Target, a DNA-binding NtrC family response regulator from Amaricoccus (possibly a single domain of it): MKTSLTSLEDILLLEDDALISLDTEDMLLSLGAGRVHVAHSLDEAEGIIARQKLDAAVLDLVIGAARSEDLARRLVEQSMPVIFASGYGDVGAIAEGLEHVPTVRKPYSAQALEAALAAAFSGYKMN

Starting binder, a 119-residue nanobody (VHH): QVQLVESGGGLVQPGGSLRLSCAASGFTFSSSQGYWVRQAPGKGPEWLSHMSPSGKSTKYTDSVKGRFTISRDNAKNTLYLQMNSLKPDDTAVYYCVALTYDPFSNAYWGQGTQVTVSS

Here is the predicted structure of the unmutated complex.
């Protein structure tokens, strides 16, 4: 089965770990992303969003001491495909109203990332 | 070795029902995200439904909402799709997909099961 992700021109990647962000950026580019905009904090992500039109986002669920759910909600409300990346040590449930957002557990393969993104692109049509 | 095996497809008249099953082995099914995806001839894949690992969260695309129901039985390592009020447009190969993280994140696809709704 072939998954179409050809509409991945500009992707936000929110990830504070330098090695994970490099590996994930490589995966996204291999899947056909045009550009990957890496943010290592919520503040950097906000700056990118303010200056850049984005087609999708891969959001670390817990980044530093903060959670990305408020950002995810805003992006989902704008009909942007969003997925969460979750670490093994992450605590707390995903916020109410976001349980439909596809989630991958770290470490993830390119196949898992692709499937989650495909689900997210389809899921903005689901309710 | 990981396996997802769909079953329950077949030929049915419009208005009929089918229940698809997806038997999983070789990974921790109870912590996986579960999906049903279909592909009709000449069309791209259509992601129909999602169920969270615990089964507490479900989502459907508009084309099947109200007619199809996703469910899971984690004790039996099985994902289900109950398909009611079937239409000719539902004719496709149906796949289950599992997003896993144990021991590492992967996406696994079943071989698919054919559903044919003939008018």
């Amino acid at each position: 089965m072939k998954t179409s992700l050809t509409s991945l021109e500009d992707i936000l990647l929110l990830e504070d770990d330098a090695l994970i962000s490099l590996d994930t950026e490589d995966m996204l580019l291999s899947l056909g992303a045009g550009r990957v905009h890496v943010a290592h904090s919520l503040d950097e992500a906000e700056g990118i969003i303010a200056r850049q039109k984005l087609d999708a986002a891969v959001l670390d669920l817990v980044i530093g001491a903060a959670r990305s759910e408020d950002l995810a909600r805003r992006l989902v409300e704008q009909s942007m495909p969003v997925i969460f990346a979750s670490g093994y040590g992450d605590v707390g449930a995903i916020a109410e109203g976001l349980e439909h957002v596809p989630t991958v557990r770290k470490p993830y393969s390119a196949q898992a990332l692709e499937a989650a993104l495909a689900a997210a692109f389809s899921g903005y049509k689901m309710n | 070795q990981v396996q997802l095996v769909e079953s329950g497809g077949g030929l049915v008249q419009p208005g009929g029902s089918l229940r698809l099953s997806c038997a999983a082995s070789g990974f921790t099914f109870s912590s996986s995200q579960g999906y049903w995806v279909r592909q009709a001839p000449g069309k791209g894949p259509e992601w129909l439904s999602h169920m969270s690992p615990s089964g507490k969260s479900t989502k459907y695309t508009d084309s099947v909402k109200g007619r199809f129901t996703i469910s899971r039985d984690n004790a039996k390592n099985t994902l289900y799709l109950q398909m009611n009020s079937l239409k000719p447009d539902d004719t496709a190969v149906y796949y289950c997909v599992a997003l896993t993280y144990d021991p590492f994140s992967n996406a696994y696809w079943g071989q698919g099961t054919q559903v044919t709704v003939s008018s």

The site lay in the C-terminal part of the target sequence. It comprised a short strand (Thr103 to Arg105), the loops on either side (including His100, Pro102 and Pro107 to Ser109), an alanine-rich helix face running from Gln111 to Ser122, and the tail from Tyr124 to Asn127. Residues are numbered sequentially along each chain, without an antibody numbering scheme. All structures and outcomes came from computational prediction, and real binding may differ.

Each design was built on, and compared with, the best one so far, termed the incumbent. The first incumbent was the starting nanobody, for which no reliable binding pose was predicted.

## Design 1: Tyr35Asn/Leu99Trp

Tyr35Asn/Leu99Trp, in CDR1 and CDR3 of the binder, was disfavored by the calculation. It replaced an aromatic ring with a small amide and a medium aliphatic side chain with a bulky indole. Neither the parent nor the variant docked convincingly, so contacts could not explain the result, and the two changes could not be separated. The starting sequence remained the incumbent.

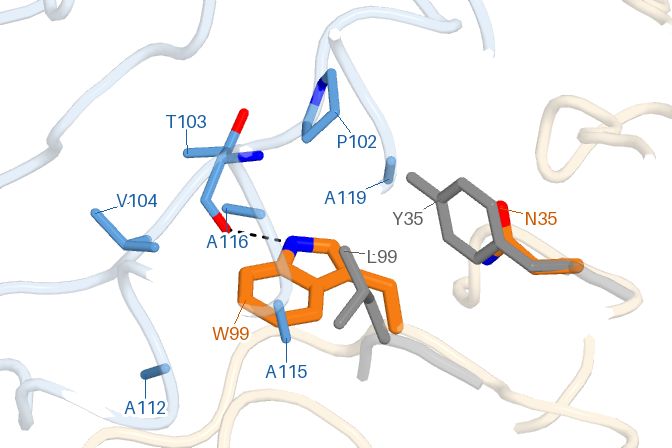
Tyr35Asn/Leu99Trp near target Pro102 to Val104, Ala112, Ala115, Ala116 and Ala119, with the old binder laid onto the new pose (old side chains gray, new ones orange, target residues blue). Dashes in these pictures mark polar contacts in a single prediction; the text goes by what most predictions agree on, which may be fewer bonds.

## Design 2: Lys59Arg

Lys59Arg, in CDR2, gave a predicted gain. A well-defined pose emerged, in which binder Arg59 hydrogen-bonded to target His100 and to the backbone of Gly123 and Met126, while resting against His100, Met126 and Asn127. Arginine retains the charge of lysine but spreads several hydrogen-bond donors over a flat group, which plausibly helped it bridge the target's loop and tail. This design became the incumbent.

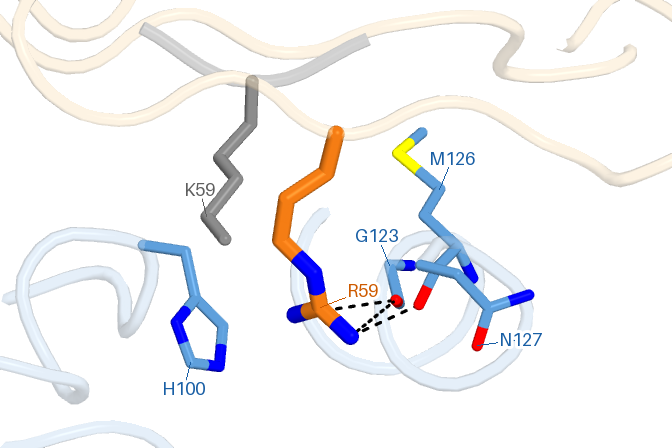
Lys59Arg with target His100, Gly123, Met126 and Asn127.

## Design 3: Tyr35Val

With Tyr35Val, predicted affinity decreased sharply. In the incumbent, the ring of binder Tyr35 lay against Ala119 on the target helix, whereas the variant could not be placed reliably. Valine is hydrophobic but short, and it may have been unable to reach a surface formed by so small a residue as alanine. The change was discarded.

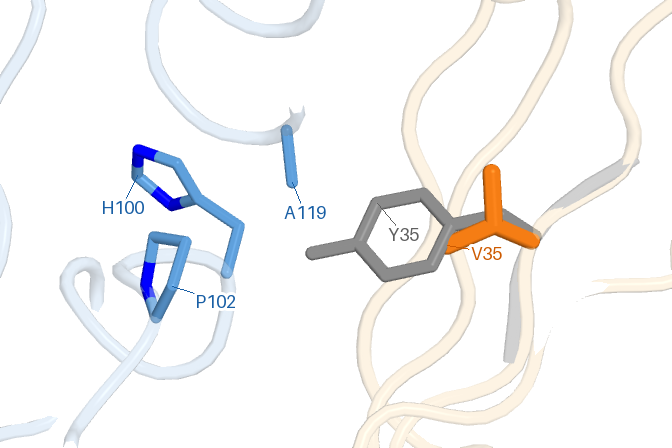
Tyr35Val laid onto the earlier design's pose, with target His100, Pro102 and Ala119.

## Design 4: Tyr35Glu

The predicted effect of Tyr35Glu was strongly negative. Again the binder had no dependable pose in place of the one that set Tyr35 against target Ala119. Glutamate reaches further than valine, but it lacks a broad nonpolar face, and burying its charge beside a methyl group would probably be costly. Tyr35 was retained.

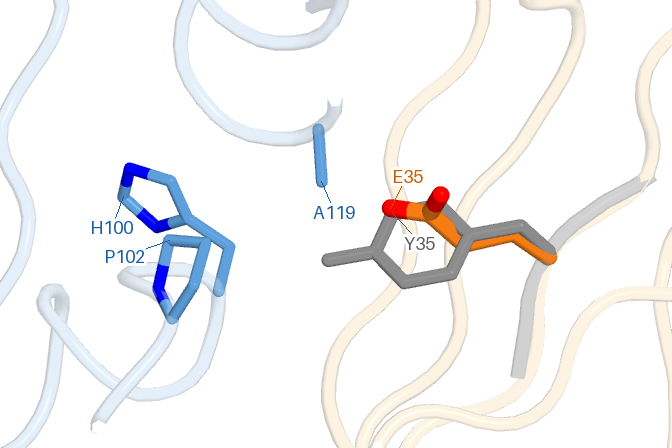
Tyr35Glu laid onto the earlier design's pose, with target His100, Pro102 and Ala119.

## Design 5: Thr58Ala

The calculation favored Thr58Ala, in CDR2. Binder residue 58 only grazed target Asn127, whether it was threonine or alanine, so its own contacts did not account for the gain. Elsewhere, binder Leu99 came to rest on Ala116 of the target helix. Trimming the side chain next to Arg59 may have let the nanobody settle a little differently. Ala58 joined Arg59 in the new incumbent.

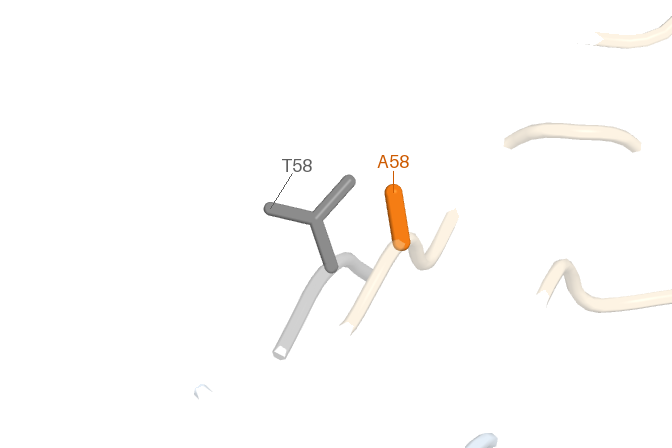
Thr58Ala, with no target residue near enough to be drawn.

## Design 6: Ala107Glu

Ala107Glu, in CDR3, produced a large predicted loss. The backbone of binder Ala107 had formed a hydrogen bond with target Gln111, and with glutamate the pose as a whole became uncertain. A backbone bond does not in itself require alanine, so the likelier problem was that a longer, charged side chain fitted poorly near the start of the target helix or disturbed the binder loop. The incumbent was unchanged.

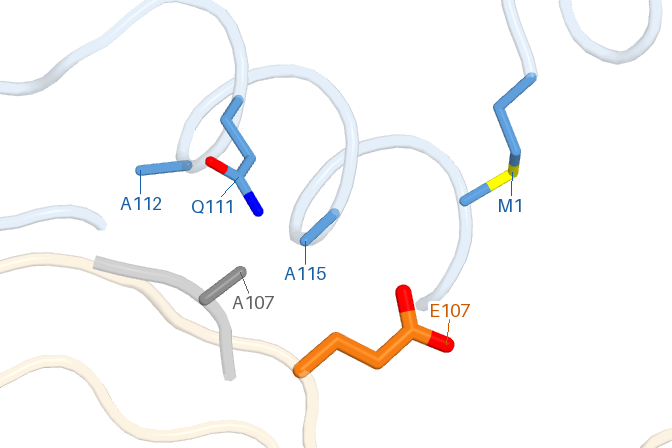
Ala107Glu with target Met1, Gln111, Ala112 and Ala115.

## Design 7: Asn106Asp

Asn106Asp, in CDR3, left predicted affinity essentially unchanged. Binder Asn106 had only brushed target Ser109 and Ala112, and the similarly shaped but charged aspartate brushed Ala112 alone. Around target Arg105, the backbone of binder Tyr101 gained a hydrogen bond while binder Asp102 lost its salt bridge, and these shifts may have offset each other. The change was not adopted.

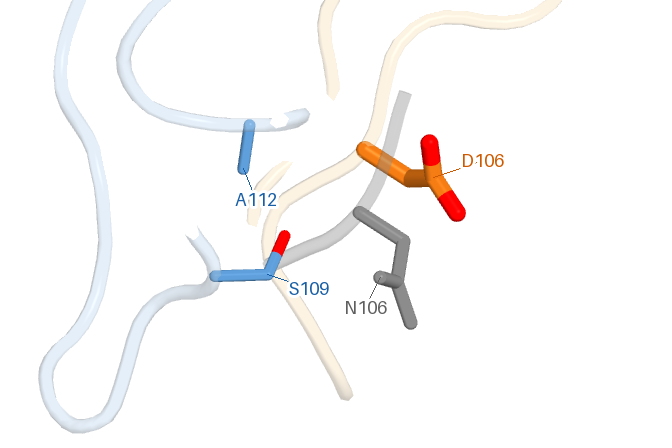
Asn106Asp with target Ser109 and Ala112.

## Design 8: Arg59Lys/Tyr101Leu

For Arg59Lys/Tyr101Leu, in CDR2 and CDR3, the predicted effect was neutral. Binder Lys59 still lay against target His100, Met126 and Asn127, but it lacked the hydrogen bonds that arginine had made to His100 and the Met126 backbone. Binder Leu101 kept the tyrosine's packing on target Thr103 and Arg105, while giving up its contact with Val91 and its hydrogen bond to Ser86. Either both changes mattered little or their effects cancelled, which this design alone could not settle. The incumbent stood.

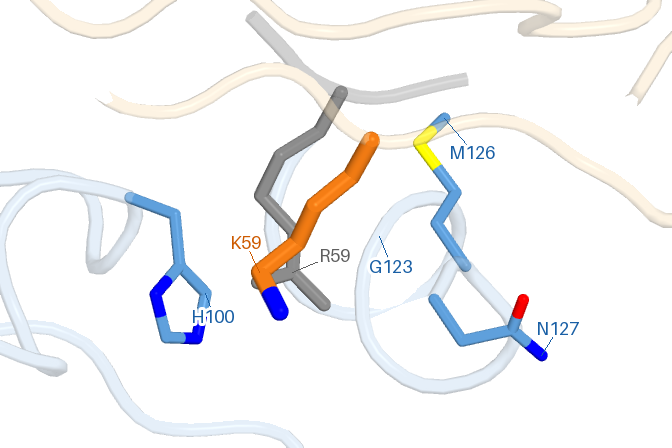
Arg59Lys with target His100, Gly123, Met126 and Asn127.

## Design 9: Tyr101Leu

Predicted affinity increased with Tyr101Leu alone. Binder Tyr101 had reached target Ser86 and Val91 as well as Thr103 and Arg105. Leucine dropped the Ser86 hydrogen bond and the Val91 contact but added Val104, so that it lay along the whole short strand. A compact nonpolar side chain apparently suited that surface better than a long phenol did.

Since this design differed from the previous one only at binder position 59, the comparison also supported arginine over lysine and suggested that the earlier pair had cancelled. Leu101 was carried forward with Ala58 and Arg59.

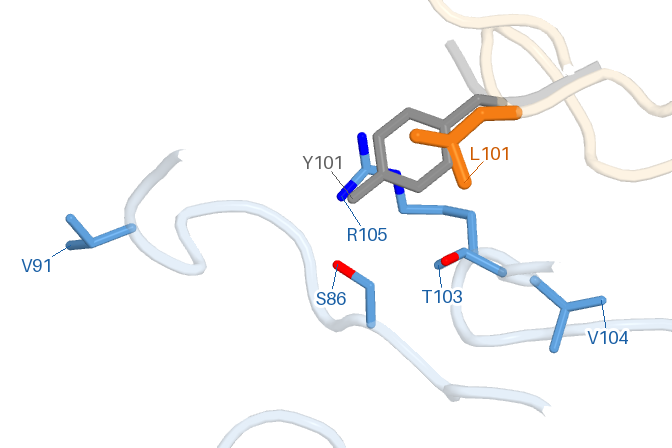
Tyr101Leu with target Ser86, Val91, Thr103, Val104 and Arg105.

## Design 10: Ser31Asn

A predicted loss followed Ser31Asn, in CDR1. Neither side chain made a persistent contact with the target, so any effect was presumably indirect. Binder Leu99 lost its packing on target Ala115, while binder Gln39 and Tyr95 met target Met1 and binder Thr61 met Met126. These shifts hinted at a small repositioning but did not clearly explain the loss. The change was set aside.

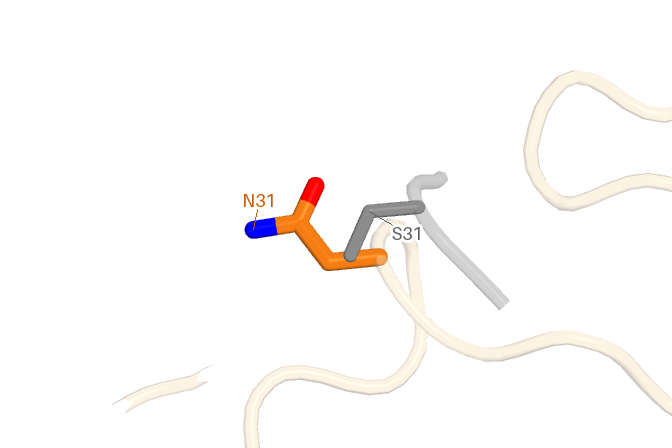
Ser31Asn, with no target residue within drawing range.

## Design 11: Ser31Asn/Asn106Asp

Ser31Asn/Asn106Asp was favored by the calculation. Binder Asn31 still had no lasting target contact, but Asp106 now hydrogen-bonded to target Ser109, where asparagine had only skimmed Ala112. A carboxylate is a good acceptor for a serine at the start of a helix. In CDR1, binder Gln33 gained packing on target Pro102 and a hydrogen bond to the Thr103 backbone, and Tyr35 gained contact with target Tyr124. Against this, binder Trp47 left target Ser122, Arg59 lost its bond to the Met126 backbone, and Tyr60 lost its backbone pairing with Asn127.

Ser31Asn alone had been disfavored, and Asn106Asp alone had been neutral, although that test preceded Leu101. Aspartate therefore helped in the presence of Asn31, but whether it needed Asn31 remained unknown. Both changes entered the new incumbent.

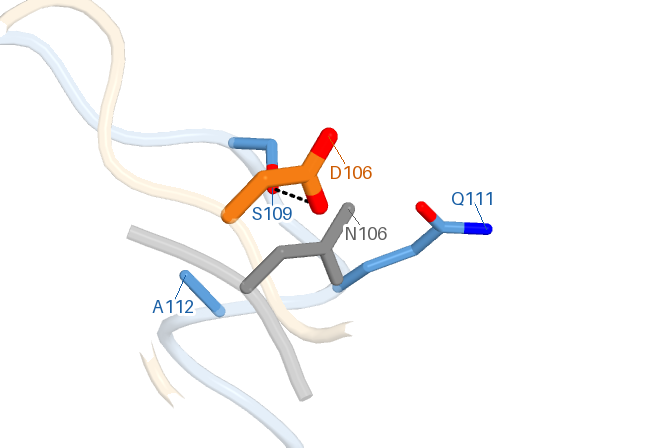
Asn106Asp with target Ser109, Gln111 and Ala112.

## Design 12: Ser105Ala

Ser105Ala, in CDR3, was strongly disfavored by the calculation. Binder Ser105 had nestled against target Val104, Arg105 and Tyr108, hydrogen-bonding to the Arg105 backbone and pairing its own backbone with those of Pro107 and Ser109. Alanine kept only the packing on Arg105 and the backbone bond to Pro107.

Further away, binder Tyr35, His50 and Arg59 all lost contact with target Tyr124, although Tyr60 and Thr61 made new contacts with the tail. The serine hydroxyl thus appeared to anchor CDR3 in a way that influenced the wider interface. Ser105 was kept.

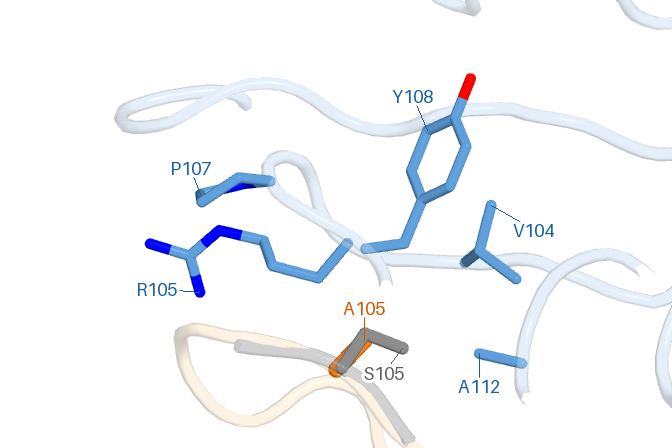
Ser105Ala with target Val104, Arg105, Pro107, Tyr108 and Ala112.

## Design 13: Tyr35Arg

Tyr35Arg caused a steep decrease in predicted affinity. Binder Tyr35 by now packed on both Ala119 and Tyr124 of the target, and no trustworthy pose remained with arginine. As with glutamate, length apparently could not compensate for a flexible, charged side chain on a largely nonpolar patch. The incumbent was retained.

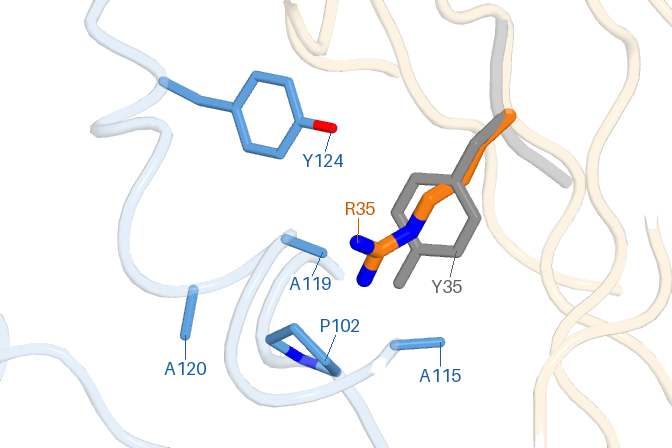
Tyr35Arg laid onto the earlier design's pose, with target Pro102, Ala115, Ala119, Ala120 and Tyr124.

## Design 14: Thr100Ser/Phe104Pro

The calculation registered no appreciable difference for Thr100Ser/Phe104Pro, both in CDR3. Binder residue 100 made no stable target contact in either form. Pro104 preserved the phenylalanine's packing on target Pro107 but not its backbone hydrogen bond, consistent with proline having no amide hydrogen. Meanwhile, binder Ser105 gained a backbone pairing with target Arg105, which may have compensated. Neither change was carried forward.

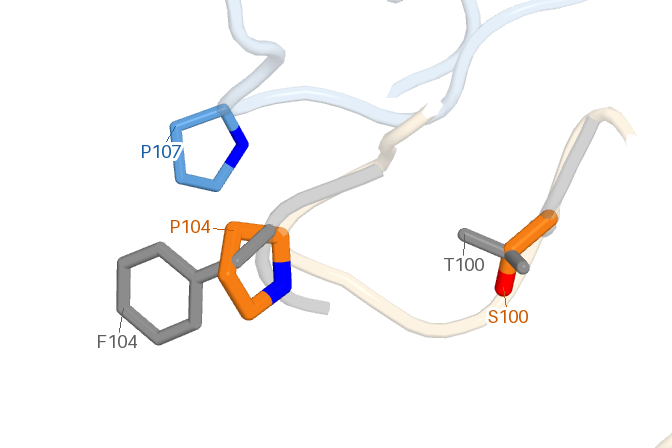
Thr100Ser/Phe104Pro with target Pro107.

## Design 15: Tyr35Gly

A large predicted loss accompanied Tyr35Gly. Glycine removed the whole side chain that had lain against target Ala119 and Tyr124, and the binder no longer adopted a clear pose. Because glycine brought neither charge nor bulk, the result suggested that the tyrosine ring itself contributed, through target packing, support of neighboring binder residues, or both. The change was rejected.

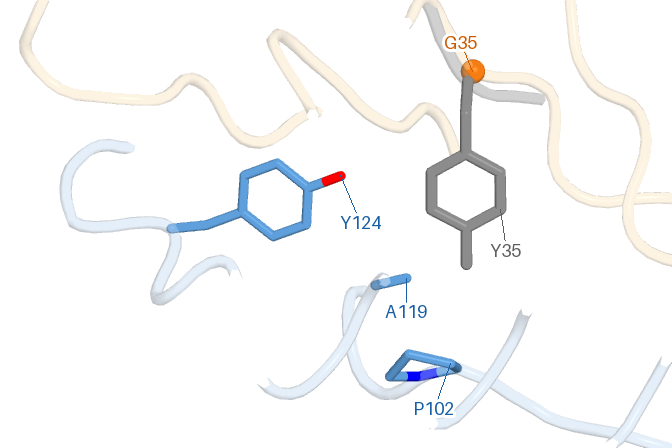
Tyr35Gly laid onto the earlier design's pose, with target Pro102, Ala119 and Tyr124.

## Design 16: Ser105Val

For Ser105Val, the predicted effect was severely negative. The pose that had seated binder Ser105 among target Val104 to Ser109 gave way to an uncertain placement. Like alanine, valine cannot form a side-chain hydrogen bond to the target Arg105 backbone, and its branching may also have crowded this close-fitting spot. The incumbent again stood.

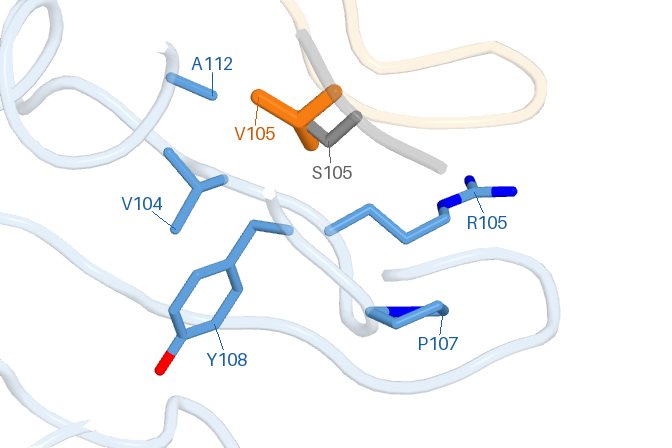
Ser105Val with target Val104, Arg105, Pro107, Tyr108 and Ala112.

## Final design and preferences of the site

Design 11 was the best overall, carrying Ser31Asn/Thr58Ala/Lys59Arg/Tyr101Leu/Asn106Asp. The calculation favored it by a wide margin over the starting nanobody, and its interface was predicted with confidence.

Final sequence: QVQLVESGGGLVQPGGSLRLSCAASGFTFSNSQGYWVRQAPGKGPEWLSHMSPSGKSARYTDSVKGRFTISRDNAKNTLYLQMNSLKPDDTAVYYCVALTLDPFSDAYWGQGTQVTVSS

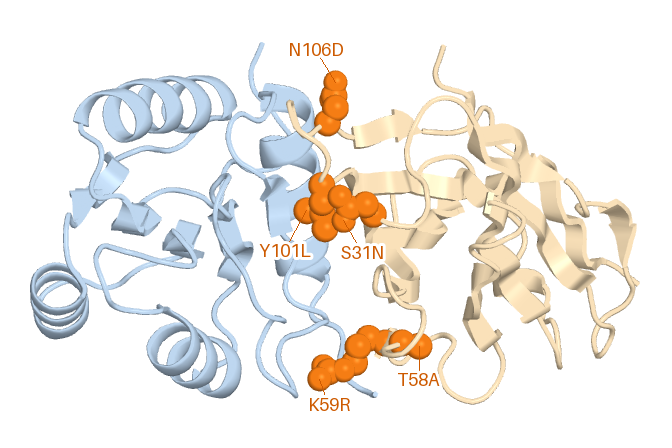
The whole final complex, with the target pale blue, the binder pale orange and the side chains that differ from the start shown as orange spheres.

The predictions favored a binder that engaged the target's strand, helix and tail together. Along the strand and the following loop, they preferred a compact nonpolar leucine at binder position 101 and a small hydroxyl-bearing serine at 105, with CDR3 backbone bonds to target Pro107 and Ser109. Asp106, bonded to Ser109, was favored in combination with Asn31. Binder Gln33 added bonds to the target Val101 and Thr103 backbone, although it was never varied.

The alanine-rich helix was covered by the large hydrophobic side chains of binder Tyr35, Trp47 and Leu99. Of these, only Tyr35 was varied alone, and it was preferred to every replacement tried, none of them aromatic. Toward the tail, the predictions favored Arg59, which hydrogen-bonded to target His100 and packed on Tyr124 and Met126, with a small alanine at position 58. Binder Tyr60 and Asp62, both untested, held target Lys125 through a backbone bond and a salt bridge, respectively.

The changes to avoid, according to the predictions, were small or charged side chains at binder position 35, nonpolar replacements for Ser105, glutamate at 107, a return to lysine at 59, and Asn31 without Asp106.